Scientist: The surface in question is the start of the target chain: a long, mostly greasy helix, the loop after it, and one face of a later helix. The target is retinol dehydrogenase 16 from Neobatrachia, possibly a single domain of it.
Target: MWLHLLVLVVIIFLYRWYRYSLTLENLSDKYVLITGCDSGFGNQLAKRLDELGMRVLATCLTEQGADNLKKETSSRLQTVILDIANTSSVHSVATWVSNILGEKDLWGLVNNAGTGMPGAPNEWLSREDFAKVLNVNLLGPIDVTLKLLPLLRKSKGRIVNVSSIVGRVTFCGGGYCISKFGVEAFSDSLR
The binder is a 63-residue minibinder whose helix 1 and helix 2 both touch that surface.
Starting binder: PSPKEEMRRAQRAFLQWLIRMMENLIRMLKRAYRATSSKKNKAFYKALIRIGKAILKEMRADQ

Co-folded model of the target and the binder:
């Protein structure tokens, strides 16, 4: 149930971005950071925003994912390796983004990086399985957002949290549902 | 083609992608609606289908 609602909300947010783009003369000075672009929704969104002429900063977990994405996109799109569960990796990416932007603002942030949990019932998931999910799906997006917040001054309303879409329904009986609601509440408090 | 024409083309392609995503979501919601025996869950899925169809209608009008 929650997954369907989150997908609907993301589509509505992206449709509003589309409608806003109709008022702009060009998008070539608009920087967007998208986490988790190796495959799936993040990969597709990165390609679409690049086609719009935006400056996409795409994070990937693997070099192969980054190379594949660069082959399919323009020279405007830049990639970096991110392990969203590793705060040193998040810090390095935030520094990288800041260096690219210089005095410009980050126009948007798409928190898409995440991991699906196994299809196992909650009762046989270890504490470590839950901790891994919370680290990737809650703490990681918060860490990214906080480190990039100074660069989002004009664009706080353009933070999209996609990472909760895939996994919430599977784990709605535990701390995983709390992590997804926590990310949404945190993002709302910044608006 | 001019830069403005290329941007409009890309905007149309982006809208088409969103339309396909919404169509897929509505399809998944209809499957979930049929698969559940819970009256509460059926009402939830039905509400989301109604909202999705309304937004899809707006998206298609923008084509």
């Amino acid at each position: 149930m929650w997954l369907h609602l989150l997908v609907l909300v993301v589509i509505i947010f992206l449709y509003r971005w589309y409608r806003y783009s109709l008022t702009l003369e060009n998008l070539s000075d608009k920087y967007v950071l998208i986490t988790g672009c190796d495959s799936g929704f993040g990969n597709q969104l990165a390609k679409r925003l690049d086609e719009l002429g935006m400056r996409v900063l795409a994070t990937c977990l693997t070099e192969q994912g980054a190379d594949n994405l660069k082959k399919e996109t323009s020279s405007r799109l830049q990639t970096v390796i991110l392990d969203i569960a590793n705060t040193s990796s998040v810090h390095s990416v935030a520094t990288w983004v800041s260096n690219i932007l210089g005095e410009k603002d980050l126009w948007g942030l798409v928190n898409n990086a995440g991991t699906g949990m196994p299809g196992a019932p909650n009762e046989w998931l270890s504490r470590e399985d839950f901790a891994k999910v919370l680290n990737v799906n809650l703490l990681g997006p918060i860490d990214v957002t906080l480190k990039l917040l100074p660069l989002l001054r004009k664009s706080k309303g353009r933070i999209v949290n996609v990472s909760s879409i895939v996994g919430r329904v599977t784990f709605c009986g535990g701390g995983y549902c709390i992590s997804k609601f926590g990310v949404e509440a945190f993002s709302d408090s910044l608006r | 083609p001019s830069p403005k024409e290329e941007m409009r083309r890309a905007q149309r392609a982006f809208l088409q992608w969103l339309i396909r995503m919404m169509e897929n979501l509505i399809r998944m919601l209809k499957r979930a609606y049929r698969a559940t025996s819970s009256k509460k869950n059926k009402a939830f899925y039905k509400a989301l289908i109604r909202i999705g169809k309304a937004i899809l209608k707006e998206m298609r009008a923008d084509q």
How are the swaps judged?

Colleague: Nothing here is measured in a lab: the structures are modelled, and each effect is called from how a structure prediction model scores the interface. Every candidate is built on the best design so far and replaces it only by scoring above it.

Scientist: The first candidate makes two swaps on binder helix 1, Ala10 to Thr and Phe14 to Tyr. What happens?

Colleague: It scores far below the starting design, which stays. Originally, binder Ala10 touches target Glu51 and Leu52, while Phe14 lies against Tyr18, Arg48, Leu49 and Leu52. With both swaps the model can't place the binder reliably, so no new contacts can be read. Both add a hydroxyl, perhaps unwelcome in a tight, greasy spot, but the two effects can't be separated.

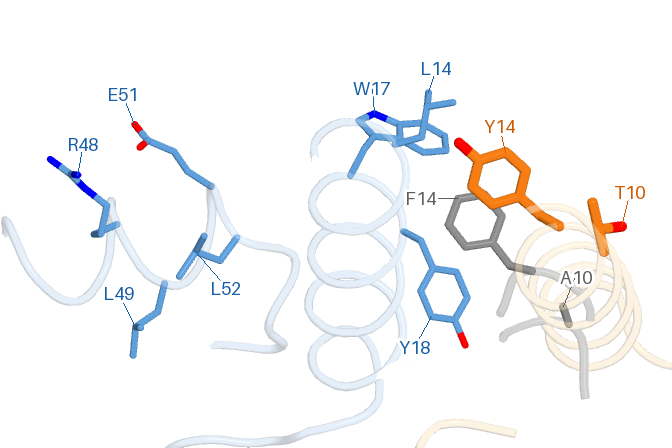
Binder Ala10 to Thr and Phe14 to Tyr (old gray, new orange), with target residues including Tyr18, Arg48, Leu49 and Leu52 in blue. Only one of the repeated predictions is pictured each time, with dashes for its possible hydrogen bonds; the description keeps to bonds found in a majority of the models.

Scientist: Next, Phe14 to Tyr again, now with Ala13 to Tyr, also on helix 1?

Colleague: This pair is computed to be strongly unfavorable. Tyr14 keeps target Tyr18 and gains a hydrogen bond to the backbone of Leu14, but loses Arg48, Leu49 and Leu52. Ala13 only grazes Arg48, and Tyr13 finds no lasting contact. Nearby, binder Gln11 loses its hydrogen bond to the Ser21 backbone. One new polar link probably doesn't repay the lost packing.

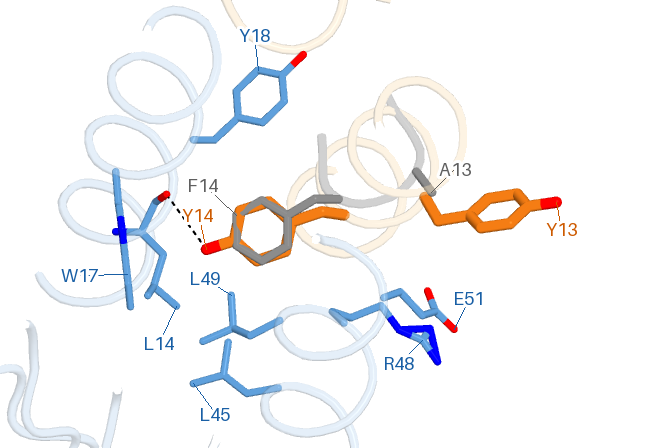
Binder Ala13 to Tyr and Phe14 to Tyr, beside target Leu14, Tyr18, Arg48 and Leu49.

Scientist: What about Phe14 to Leu with Arg20 to Ile, further along helix 1?

Colleague: A much weaker binder is expected. Leu14 still meets target Tyr18, Arg48 and Leu52 but gives up Leu49, as a smaller, non-aromatic side chain might. Arg20 sits near target Arg48, like charge facing like; Ile20 removes that clash but touches nothing steadily. The best design so far is still the start.

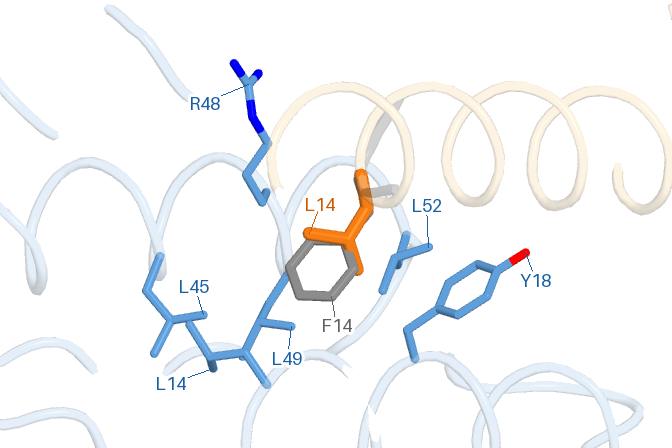
Binder Phe14 to Leu, with target Tyr18, Arg48, Leu49 and Leu52.

Scientist: Then Leu15 to Glu on helix 1, together with Phe44 to Ile on helix 2?

Colleague: That candidate scores below the best design so far, though the drop is plain rather than large. Leu15 packs against target Tyr15 and Tyr18; Glu15 hydrogen-bonds to Tyr18 but leaves Tyr15. Ile44 still reaches Met1, as Phe44 did. Binder Met7 also loses Glu25, Asn26 and Leu27. A charged side chain likely suits this greasy patch less well than Leu.

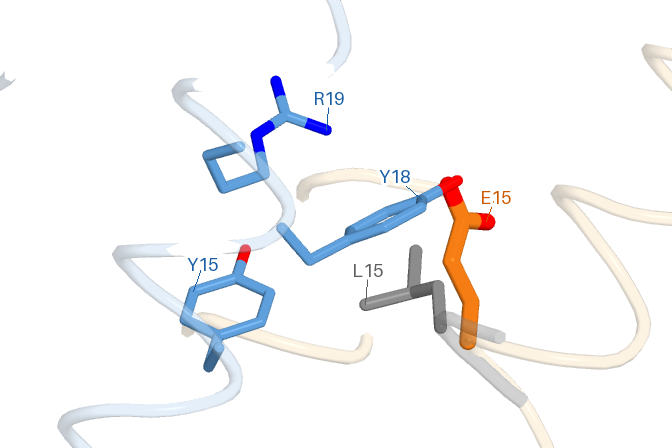
Binder Leu15 to Glu, with target Tyr15, Tyr18 and Arg19.

Scientist: Would two aromatic exchanges on helix 1 work, Phe14 to Trp and Trp17 to Tyr?

Colleague: They are predicted to be very damaging together. Trp17 covers target Gln44, Leu45 and Arg48, next to the contacts of Phe14. The model finds no dependable placement for the changed binder. Trp may be too bulky at 14 and Tyr too small or polar at 17, but the pair doesn't say which matters more.

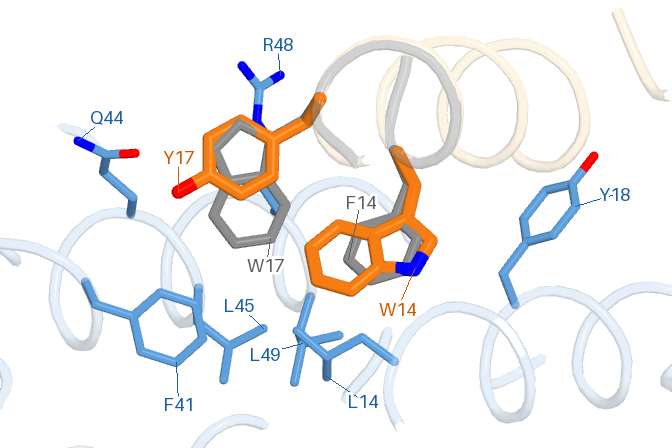
Binder Phe14 to Trp and Trp17 to Tyr, laid onto the earlier design's pose, with target Tyr18, Gln44, Leu45 and Arg48.

Scientist: And Gln11 to Arg with Trp17 to Met, both on helix 1?

Colleague: Far below the best design so far. Gln11 hydrogen-bonds to both the side chain and the backbone of target Ser21 and touches Leu22 and Leu52. Arg11 trades those hydrogen bonds for a salt bridge with Glu25, keeps Leu22, adds Tyr18 and loses Leu52. Met17 holds none of Trp17's contacts, plausibly because it lacks the broad ring.

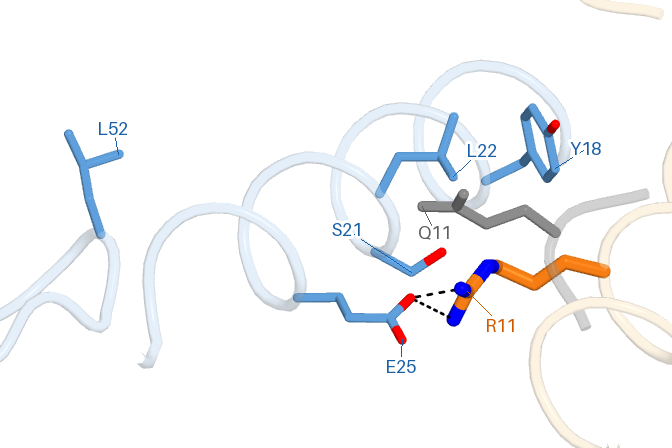
Binder Gln11 to Arg, with target Tyr18, Ser21, Leu22, Glu25 and Leu52.

Scientist: Lys4 to Glu near the start of helix 1, plus Ile51 to Ala on helix 2?

Colleague: The pair is computed to be unfavorable, by a plain margin. Ile51 packs on target Leu8, which the smaller Ala51 merely grazes. Lys4 is only loosely near Glu25, and Glu4 makes no steady contact; its charge now matches Glu25's. Either change could contribute.

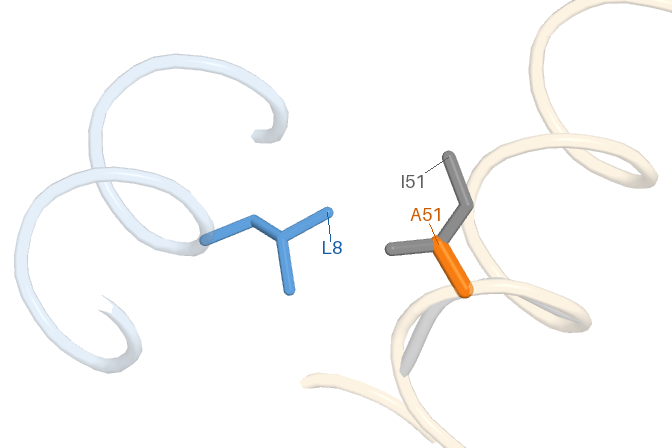
Binder Ile51 to Ala, with target Leu8.

Scientist: How does Phe14 to Glu fare, paired with Phe44 to Leu on helix 2?

Colleague: It is expected to be a far weaker binder, and its placement can't be trusted. Phe14's contacts are largely greasy, so a charged Glu is a likely misfit. Phe44 touches target Met1, and what Leu44 does there is unreadable.

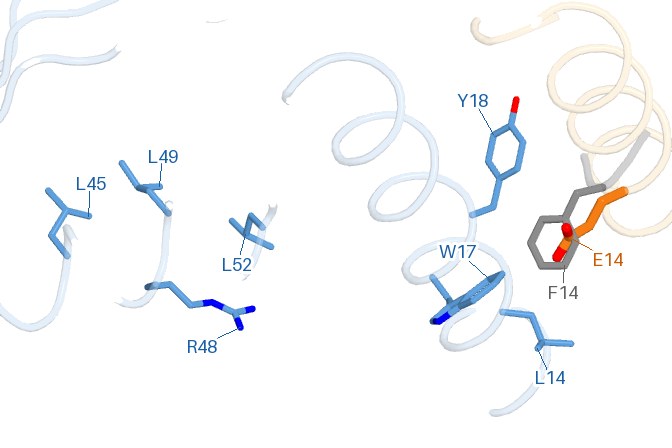
Binder Phe14 to Glu, with target Leu14, Tyr18, Arg48, Leu49 and Leu52.

Scientist: Now Arg20 to Phe on helix 1 with Leu48 to Val on helix 2?

Colleague: This one scores above the best design so far, so both swaps are carried forward. The contacts hardly explain it: Phe20 touches nothing steadily, and Val48 only grazes target Leu8 where Leu48 also packed on His4 and Leu5. Taking a positive charge away from target Arg48 may help, but neither swap was tried alone.

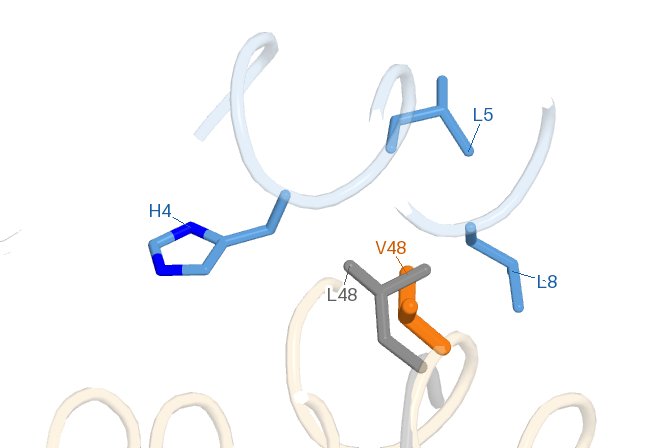
Binder Leu48 to Val, with target His4, Leu5 and Leu8.

Scientist: On that new base, Trp17 to Phe on helix 1 and Met59 to Phe on helix 2?

Colleague: Together they are predicted to be severely damaging. Trp17 now packs on target Phe41, Gln44, Leu45 and Arg48 and hydrogen-bonds to Gln44; Met59 rests on Tyr15. No reliable pose emerges for the pair. Phe is smaller than Trp and can't make that hydrogen bond, a possible part of the loss.

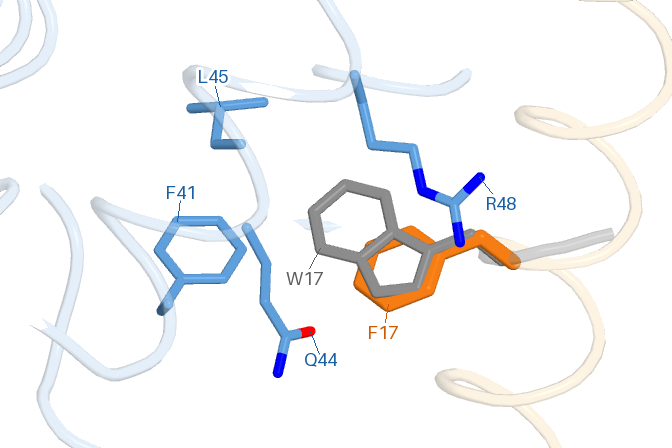
Binder Trp17 to Phe, laid onto the earlier design's pose, with target Phe41, Gln44, Leu45 and Arg48.

Scientist: Leu18 to Pro in helix 1, with Val48 to Phe in helix 2?

Colleague: A large drop in score. Leu18 packs on target Leu14 and Tyr15, and Val48 grazes Leu8; afterwards the model settles on no clear arrangement. Proline tends to break helices, so it is a natural suspect, though Phe48 is also much bulkier than Val.

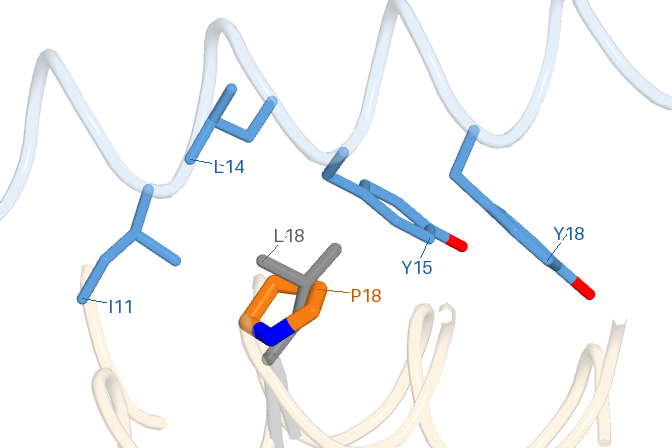
Binder Leu18 to Pro, laid onto the earlier design's pose, with target Leu14, Tyr15 and Tyr18.

Scientist: Leu15 to Phe on helix 1, and Val48 to Ile on helix 2?

Colleague: Computed to be highly unfavorable, again without a trustworthy pose. Leu15 sits on target Tyr15 and Tyr18, where a larger aromatic ring may not fit. Ile48 is only slightly larger than Val, and its share is unknown.

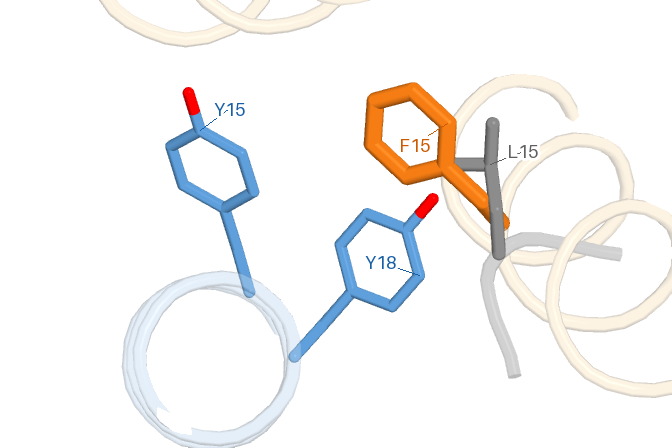
Binder Leu15 to Phe, with target Tyr15 and Tyr18.

Scientist: Ala10 to Val on helix 1 with Met59 to Gln on helix 2?

Colleague: The prediction is a far weaker binder. Ala10 fits against target Glu51 and Leu52, and Met59 against Tyr15, but the changed binder has no dependable placement. Val is bulkier than Ala and Gln more polar than Met; either could hurt.

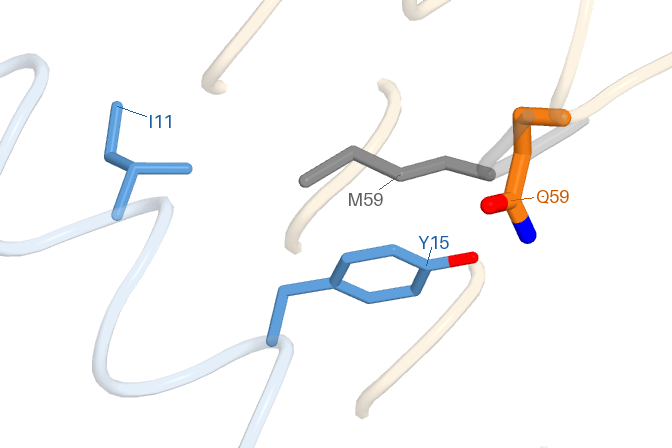
Binder Met59 to Gln, laid onto the earlier design's pose, with target Ile11 and Tyr15.

Scientist: Ala13 to Phe and Leu18 to Met, both on helix 1?

Colleague: Far below the best design so far, which remains the one with Phe20 and Val48. Ala13 grazes target Arg48, and Leu18 packs on Leu14 and Tyr15; the new contacts can't be resolved. Phe13 is the larger change in size, but blame can't be assigned.

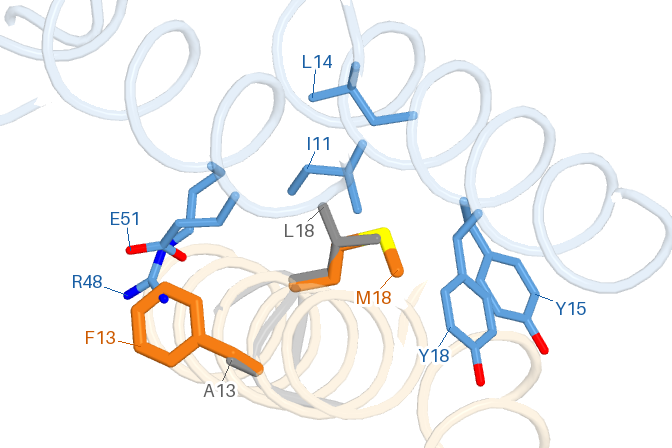
Binder Ala13 to Phe and Leu18 to Met, laid onto the earlier design's pose, with target Leu14, Tyr15, Tyr18 and Arg48.

Scientist: Gln11 to Arg returns, this time with Ile55 to Thr on helix 2?

Colleague: It scores below the best design so far, plainly but not hugely. Arg11 hydrogen-bonds to the backbones of target Ser21 and Leu24, yet loses the link to Ser21's side chain. Ile55 packs on Ile12; Thr55, smaller and more polar, only brushes Ile12 and Tyr15. Binder Met7 also loses its three loop contacts.

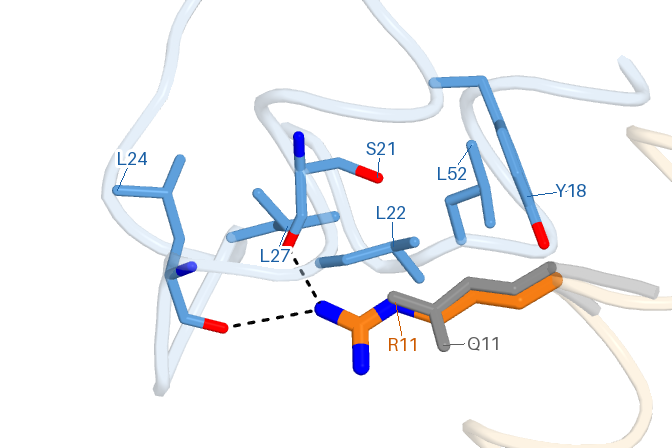
Binder Gln11 to Arg, with target Ser21, Leu22, Leu24 and Leu52.

Scientist: And Met7 to Tyr with Ala13 to Asp, both on helix 1?

Colleague: Predicted to be advantageous, so both swaps are kept. Tyr7 holds Met7's contacts with target Glu25, Asn26 and Leu27 and adds a hydrogen bond to the Ser21 backbone, a likely benefit. Asp13 still only grazes Arg48, though its charge is now opposite. The two gains aren't separated.

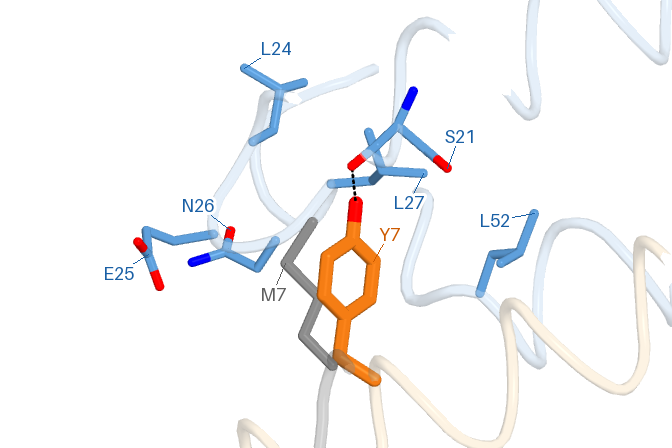
Binder Met7 to Tyr, with target Ser21, Glu25, Asn26 and Leu27.

Scientist: So which design finishes on top?

Colleague: This last one, carrying Tyr7, Asp13, Phe20 and Val48. It scores far above the start, and its modelled interface is confident.
Final binder: PSPKEEYRRAQRDFLQWLIFMMENLIRMLKRAYRATSSKKNKAFYKAVIRIGKAILKEMRADQ

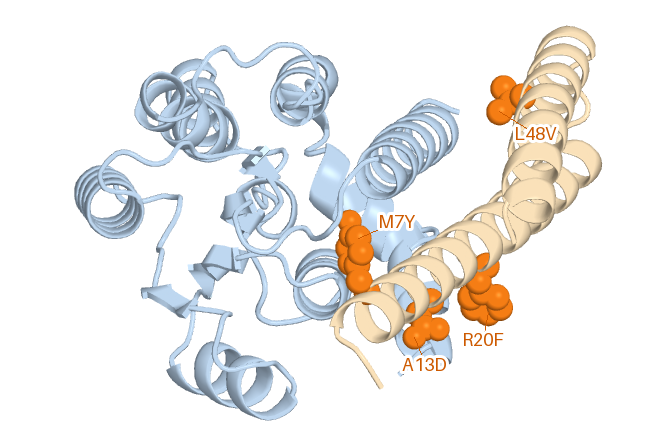
The whole final complex, target pale blue and binder pale orange, with the side chains that differ from the start as orange spheres.

Scientist: What does this target want from a binder?

Colleague: The predictions favor a greasy helix 1 with precise sizes. Phe14 and Trp17 look central: every replacement tried at either, polar, charged, smaller or, at 14, larger, sits in a candidate that scores far lower, though always beside another swap. Leu15 and Leu18 serve the tyrosines and Leu14 of the target's first helix; keep them medium-sized and greasy, and avoid proline. Ala10 should probably stay small.

At the loop end, Gln11 suits Ser21 better than Arg did in two losing pairs, and an aromatic with a hydroxyl at 7 looks useful. Near target Arg48, avoid positive charge at 20; at 13, Asp appears in the winner, while Tyr and Phe appear in losers.

Helix 2 offers lighter support: greasy Ile51, Ile55 and Met59, with Val accepted at 48. Asp62 was never changed, and it pairs with target Arg19 by a salt bridge and Tyr15 by a hydrogen bond, so keeping its negative charge seems sensible. Since swaps came in pairs, each of these is a leaning, not a proof, and actual binding remains unknown.